Q: The target is a bacterial DUF2442 domain-containing protein: MFYKIKDVKPLPEYNLLINFVNGECKQYNVASLFNKFESFKTLSNVKGLFEQVQVDSGGYGISWNDDIDLSCNELWENGRVVDYV

The starting antibody Fv, numbered sequentially along each chain, is: VH: EVQLVQSGAEVKKPGASVKVSCKASGYTDDDNPMHWVRQAPGQGLEWIGGIDPEFGRTKYRQKFQGRVTMTADTSTSTVYMELSSLRSEDTAVYYCARVQIKFRKIVAHFFLHVWGQGTLVTVSS VL: DVQVTQSPSSLSASVGDRVTITCRSSQSINGGLGRRTWSWYLHKPGKAPQLLIYEISNRASGVPDRFSGSGSGTDFTLTISSLQPEDFATYYCMQHNRNRYTFGQGTKVEIK

Backbone model:
């Protein structure tokens, strides 16, 4: 089972606000990945790239480009529940 | 078991459009994406694009951008692929395929698990 | 875009032979994330394609043990350990990430 993404909003300090199709809303901090995965450091090194995040065509994740993406289940399992917006 | 049933063969003139349907039958409670793949005579498989039926989100291979439109009717469990400005090199068997998704921590992998029977589209003058 | 080269384009083999088909991509599997992966498909004339292997080495449901996939970096291999009469077909690899799908050009396996 996967938790399909409806939309994503970039927030300050490399946070994402994710609204899921099931009505849940979560916040996820991408900066926690910078020291684990070299490709994610590009989000801090390229001005404006972080804000270009998009939901993938199937809602299975989000991506900034072909090299930087996150699955919907990562966002669900490791996101922090916040108030519905 | 899910089965994909496609519309019948089509014969078209150059410059026309064709619309191929793909209906899911059998029991399913998910809305997995549907992709389209074609095979021209003597050629290999070529990915065209895909659609997520729920929001109508599409992704097309660049060479088809501007000529292909994919739509979905969730009430009938049917997706459609329309290809316009047909040329003789568009003659092919067109397949729909249902995506299976496997989640691995921060990434997901996709593969084409269930396929339709194919629709022959012939473009001839 | 990723380029995928499949070899050989065709081969002739007998029942019982070991068959090896290779795909090579212009880009390595990325940075420990496993973002790009491979699948293998079988296609017979007049039939729909059939999934054989997903995620490099996992057999799809109902696929016999004689089919195996392996590889790393840029080189990936489908092996049929003992070819059976029903295995004469065209085989395709596919490399994908989330939104991009690239087939190899195919390998036709013919009876000798």
């Amino acid at each position: 089972m996967f938790y399909k993404i409806k939309d994503v909003k970039p927030l300050p300090e490399y946070n994402l606000l994710i609204n899921f199709v099931n009505g849940e809303c979560k916040q996820y901090n991408v900066a926690s990945l910078f020291n684990k995965f070299e490709s994610f450091k590009t989000l801090s090194n390229v001005k404006g790239l972080f804000e270009q995040v998009q939901v993938d065509s199937g809602g299975y994740g989000i991506s900034w480009n072909d090299d930087i993406d996150l699955s919907c289940n990562e966002l669900w399992e490791n996101g922090r529940v916040v108030d519905y917006v | 078991e899910v089965q994909l049933v496609q519309s019948g063969a089509e014969v078209k003139k150059p410059g026309a459009s064709v619309k191929v349907s793909c209906k899911a039958s059998g029991y399913t409670d998910d809305d997995n994406p549907m992709h389209w793949v074609r095979q021209a005579p003597g050629q290999g498989l070529e990915w065209i694009g895909g659609i997520d039926p729920e929001f109508g989100r599409t992704k097309y291979r660049q060479k088809f951008q501007g000529r292909v439109t994919m739509t979905a009717d969730t009430s009938t469990s049917t997706v459609y692929m329309e290809l316009s400005s047909l040329r003789s090199e568009d003659t092919a068997v067109y397949y729909c395929a249902r995506v299976q998704i496997k989640f691995r921590k921060i990434v997901a992998h996709f593969f084409l698990h269930v396929w339709g029977q194919g629709t022959l589209v012939t473009v001839s003058s | 875009d990723v380029q995928v080269t499949q070899s050989p384009s065709s081969l002739s083999a007998s029942v019982g032979d070991r068959v090896t088909i290779t795909c090579r991509s212009s880009q390595s599997i990325n940075g420990g994330l496993g973002r790009r992966t491979w699948s293998w498909y079988l296609h017979k004339p007049g039939k729909a394609p059939q999934l054989l292997i997903y995620e490099i080495s996992n057999r799809a449901s109902g696929v016999p043990d004689r089919f195996s996939g392996s590889g790393s970096g840029t080189d990936f291999t489908l092996t049929i350990s003992s070819l059976q009469p029903e295995d004469f077909a065209t085989y395709y690899c596919m490399q994908h990430n989330r939104n991009r799908y690239t087939f190899g050009q195919g390998t036709k396996v013919e009876i000798k």

A: Every structure and outcome here is a computed prediction, not a laboratory measurement.

Q: What comes of methionine in place of heavy Pro33 and glycine in place of heavy Lys105?

A: Predicted binding is far stronger, and this mutant becomes the parent. Proline touches only target Tyr60, while methionine also reaches Ser57 and Gly58. Glycine keeps lysine's backbone hydrogen bond to target Ser71. The wider packing may help, but neither substitution is tested alone.

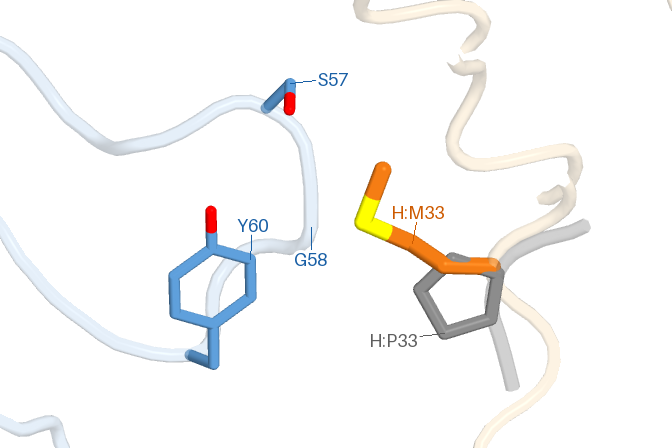
Methionine in place of heavy Pro33, with the old side chain gray, the new orange, and target Ser57, Gly58 and Tyr60 blue. Throughout, dashed lines are the polar contacts of just the one model drawn; the text counts only contacts that most of the models share.

Q: And tryptophan in place of heavy Glu54, with leucine in place of heavy Phe103?

A: The pair is predicted to be tolerated, ranking about the same, so the parent stays. Tryptophan gives up a salt bridge to target Lys4. Leucine keeps target Phe2 and Asn73 but loses Ser71 and Cys72. New hydrogen bonds elsewhere may compensate.

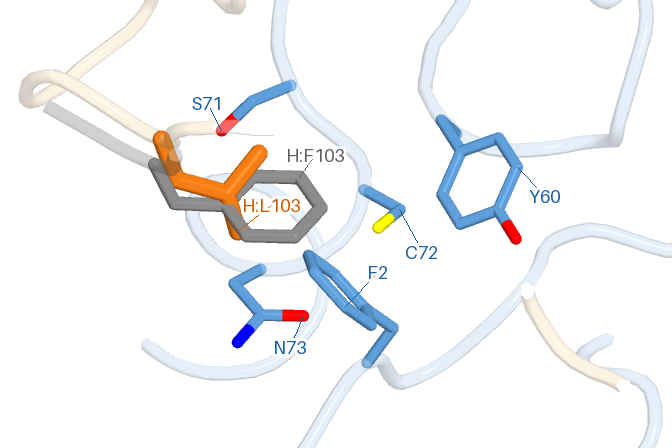
Leucine in place of heavy Phe103, near target Phe2, Ser71, Cys72 and Asn73.

Q: What about glutamate in place of heavy Met33?

A: It ranks worse than the parent. Glutamate still lies against target Gly58 and Tyr60, and hydrogen-bonds to Ser57 and the Gly58 backbone. Those bonds may not repay the cost of partly burying a charge.

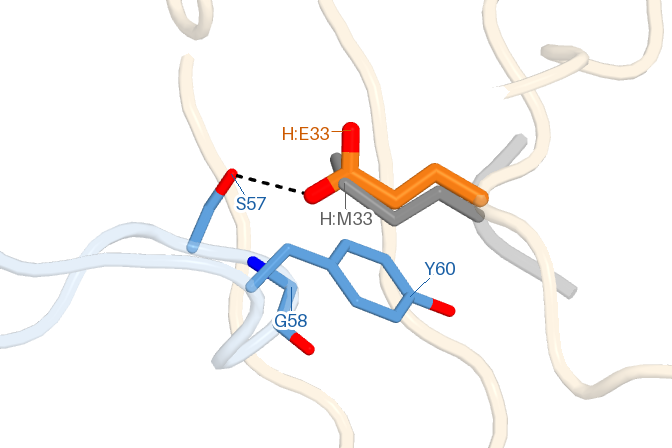
Glutamate in place of heavy Met33, beside target Ser57, Gly58 and Tyr60.

Q: Serine in place of heavy Phe103, with lysine in place of heavy Gly105?

A: This mutant is expected to be a far weaker binder. It cannot be placed reliably on the target, so its contacts are unknown. Removing the ring that rests on target Phe2, Ser71, Cys72 and Asn73 is a plausible cost, though lysine may contribute.

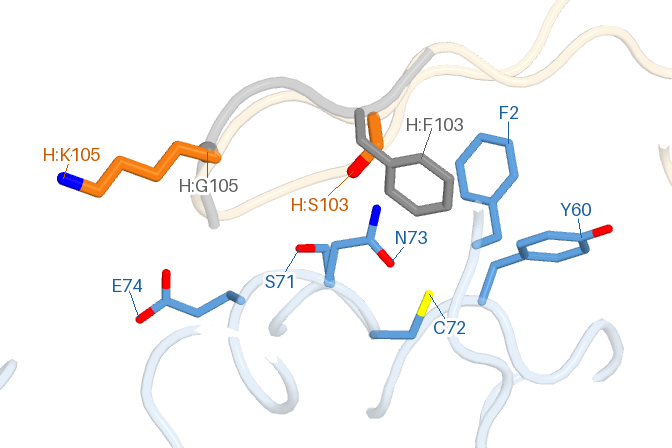
Serine in place of heavy Phe103 and lysine in place of heavy Gly105, with target Phe2, Ser71 and Asn73.

Q: How about tyrosine in place of heavy Ile106, glutamine in place of heavy Ala108 and methionine in place of heavy Phe110?

A: The modelled interaction gets stronger, and all three carry forward. Tyrosine trades target Phe40 for target Leu33 and hydrogen-bonds to Lys36. Glutamine meets target Tyr60 and Ser71, where alanine only grazes Ser71. Methionine keeps the contact with target Tyr60. The credit cannot be divided.

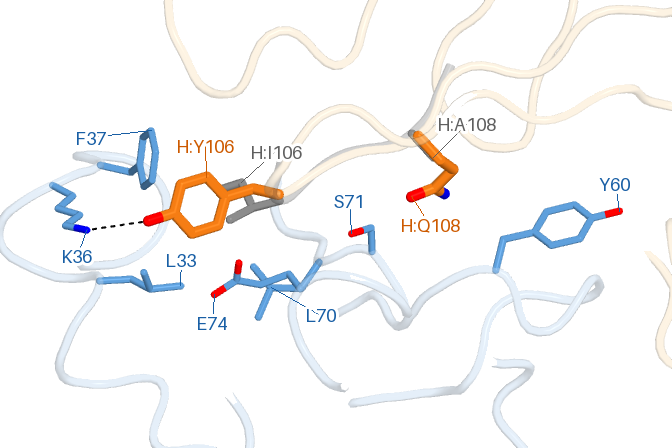
Tyrosine in place of heavy Ile106 and glutamine in place of heavy Ala108, with target Leu33, Lys36, Tyr60 and Ser71.

Q: Leucine in place of heavy Phe55, alanine in place of heavy Ile101 and isoleucine in place of heavy Tyr106?

A: This ranks better and becomes the parent. Leucine surrenders most of the packing on target Lys4, Lys6 and Val21, while alanine still reaches target Tyr60. Isoleucine loses target Leu33 and Lys36 but regains Phe40. Heavy Asp31 and Asn32 now meet target Phe2, and the Asp31 backbone bonds to target Lys4, so smaller side chains may let that loop settle closer.

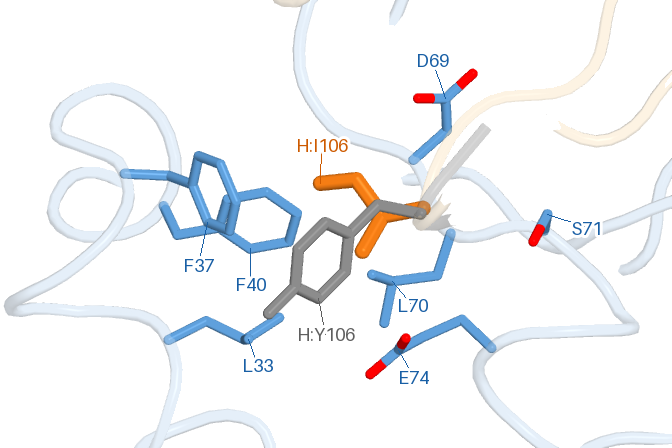
Isoleucine in place of heavy Tyr106, among target Phe37, Phe40, Leu70 and Glu74.

Q: What does alanine in place of heavy Gln108 do?

A: It is predicted to be advantageous and is kept. Glutamine hydrogen-bonds to target Asp56 and presses on Ser71, whereas alanine just brushes Tyr60 and Ser71. Light Asn99 now leans on target Asp56. Glutamine may have been crowding the site.

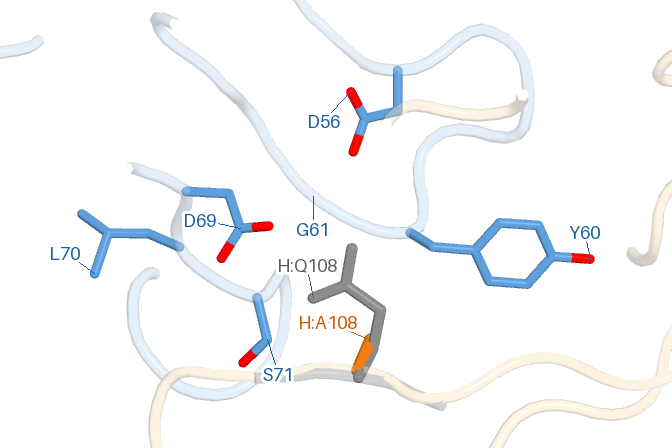
Alanine in place of heavy Gln108, near target Asp56, Tyr60 and Ser71.

Q: Isoleucine in place of heavy Asp31, with valine in place of both heavy Ala101 and heavy Ile106?

A: Predicted binding is weaker, and the parent stands. Heavy position 31 loses target Phe2 and heavy position 106 loses target Phe40, though their backbone bonds persist. Heavy Val101 keeps target Tyr60. Either loss of aromatic contact could matter.

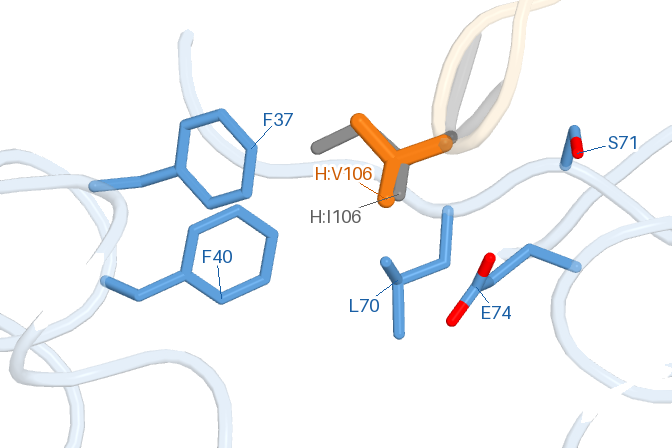
Valine in place of heavy Ile106, with target Phe37, Phe40 and Leu70.

Q: And aspartate in place of heavy Phe103, with valine in place of heavy Ala108?

A: The modelled interaction gets much weaker. Aspartate hydrogen-bonds to target Asn73 but loses Tyr60, Ser71 and Cys72, and its charge probably suits target Phe2 poorly. Valine adds packing against target Phe2 and Ser71, while heavy Asp31 loses its contacts.

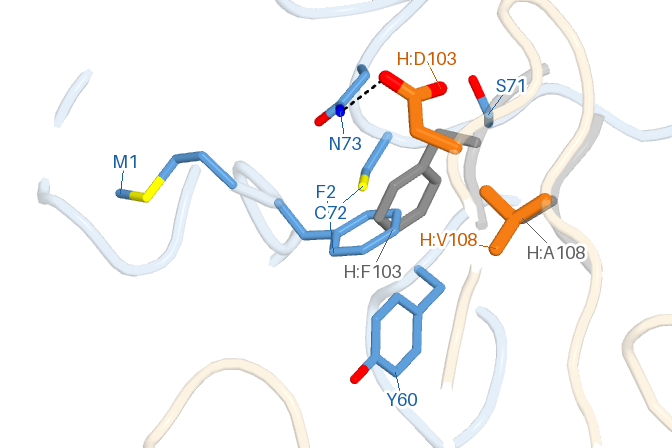
Aspartate in place of heavy Phe103 and valine in place of heavy Ala108, near target Phe2, Ser71 and Asn73.

Q: What of valine in place of heavy Ala108, isoleucine in place of light Leu33 and proline in place of light Asn97?

A: Together they rank far worse than the parent. Valine sits more firmly against target Tyr60 and Ser71, and isoleucine keeps target Phe37 and Phe40. Proline loses the hydrogen bond and packing with target Asp66. Crowding by valine or a loop strained by proline could be responsible.

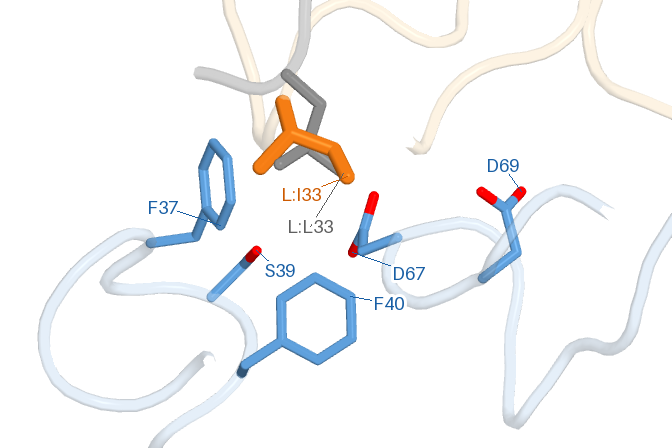
Isoleucine in place of light Leu33, beside target Phe37 and Phe40.

Q: Threonine in place of heavy Phe103?

A: That substitution alone is predicted to be severely damaging. The ring spans target Phe2, Tyr60, Ser71, Cys72 and Asn73, while threonine only skims part of that patch. Heavy Asp31 also loses its contacts. Since leucine is tolerated in an earlier pair, hydrophobic bulk seems more important than aromaticity.

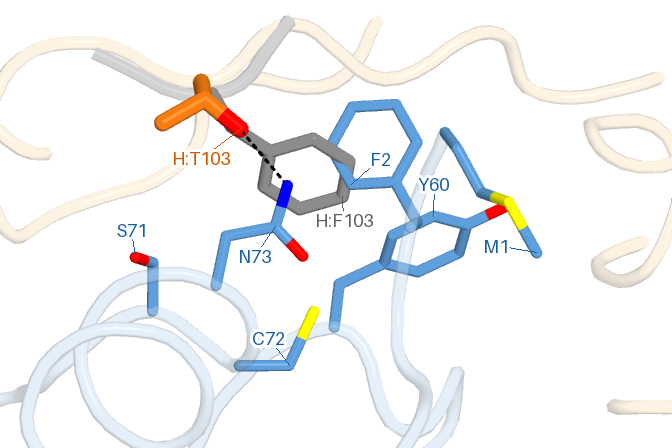
Threonine in place of heavy Phe103, with target Phe2, Tyr60, Ser71, Cys72 and Asn73.

Q: How about leucine in place of heavy Asn32, glutamine in place of heavy Glu54 and threonine in place of heavy Gly105?

A: The mutant is expected to be a weaker binder. Leucine gains target Phe2 but loses the hydrogen bond to Tyr60. Glutamine reduces the salt bridge with target Lys4 to a hydrogen bond, and threonine loses the backbone bond to target Ser71. Any of these polar losses may contribute.

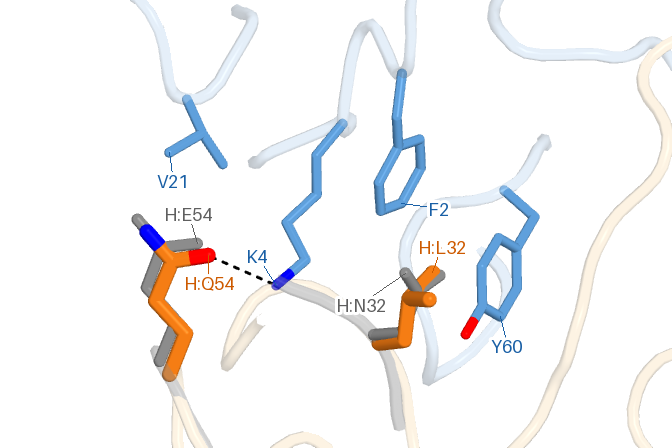
Leucine in place of heavy Asn32 and glutamine in place of heavy Glu54, near target Phe2, Lys4 and Tyr60.

Q: Leucine in place of light Asn97?

A: Predicted binding is about unchanged, and the parent is retained. Leucine still rests against target Asp66 without asparagine's hydrogen bond, which suggests that bond is dispensable.

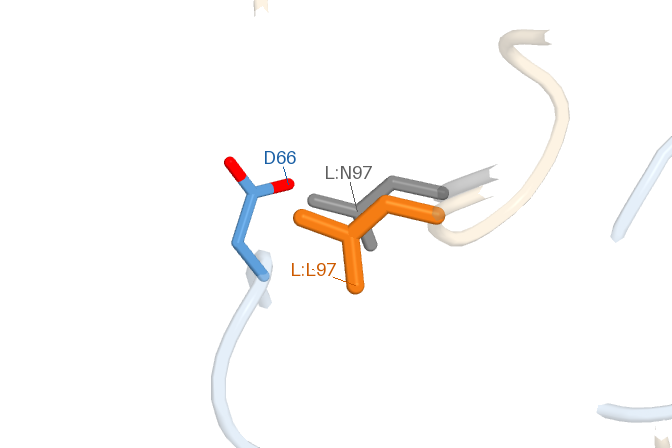
Leucine in place of light Asn97, beside target Asp66.

Q: What happens with threonine in place of heavy Asp52?

A: The modelled interaction gets weaker. A salt bridge to target Lys4 gives way to a hydrogen bond with the target Ser57 backbone, and heavy Arg57 loses its own bond there. The charge pair appears to be worth more.

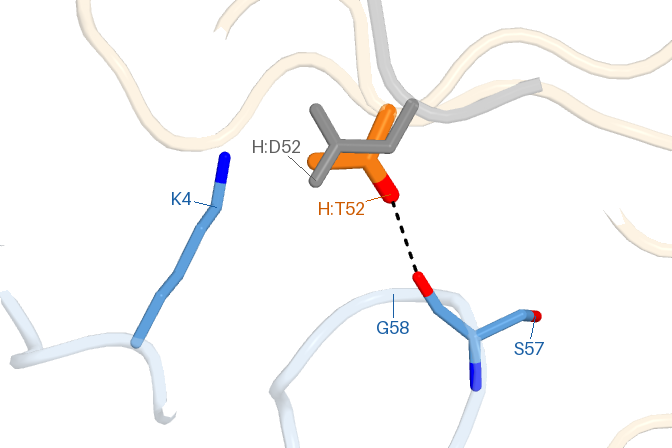
Threonine in place of heavy Asp52, with target Lys4, Ser57 and Gly58.

Q: And glutamine in place of heavy Ala108, aspartate in place of light Asn99 and lysine in place of light Arg100?

A: This ranks worse. Glutamine adds contact with target Tyr60 and Ser71, but alanine already outranks it in isolation. Aspartate still bonds to target Ser57 but leaves Asp56, perhaps through charge repulsion. Lysine preserves the salt bridge to target Asp66.

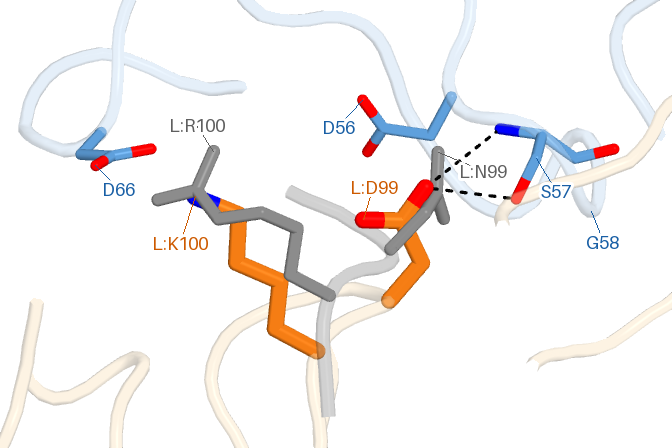
Aspartate in place of light Asn99 and lysine in place of light Arg100, near target Asp56, Ser57 and Asp66.

Q: Which design ranks best overall?

A: The seventh mutant, with a confidently modelled interface and far stronger predicted binding than the start. It differs by heavy Met33, Leu55, Ala101, Gly105 and Met110: VH: EVQLVQSGAEVKKPGASVKVSCKASGYTDDDNMMHWVRQAPGQGLEWIGGIDPELGRTKYRQKFQGRVTMTADTSTSTVYMELSSLRSEDTAVYYCARVQAKFRGIVAHMFLHVWGQGTLVTVSS VL: DVQVTQSPSSLSASVGDRVTITCRSSQSINGGLGRRTWSWYLHKPGKAPQLLIYEISNRASGVPDRFSGSGSGTDFTLTISSLQPEDFATYYCMQHNRNRYTFGQGTKVEIK

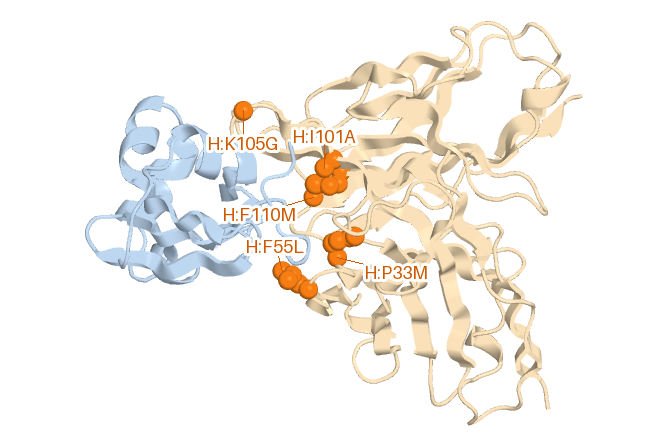
The final complex, target pale blue and binder pale orange, with side chains that differ from the start as orange spheres.

Q: What does this target want from a binder?

A: The predictions favor hydrophobic bulk at heavy 103, against target Phe2 and its neighbours, and methionine at heavy 33, over target Ser57, Gly58 and Tyr60. Heavy Ile106 and light Leu33 cover target Phe37 and Phe40, while the backbones of heavy Gly105 and Ile106 bond to target Ser71. Charges are paired, with heavy Asp52 at target Lys4 and light-chain arginines at target Asp66 and Asp69. Heavy 108 fares best small.

The predictions disfavor small polar or acidic residues at heavy 103, glutamate at heavy 33, extra bulk at heavy 108 and loss of the acid at heavy 52.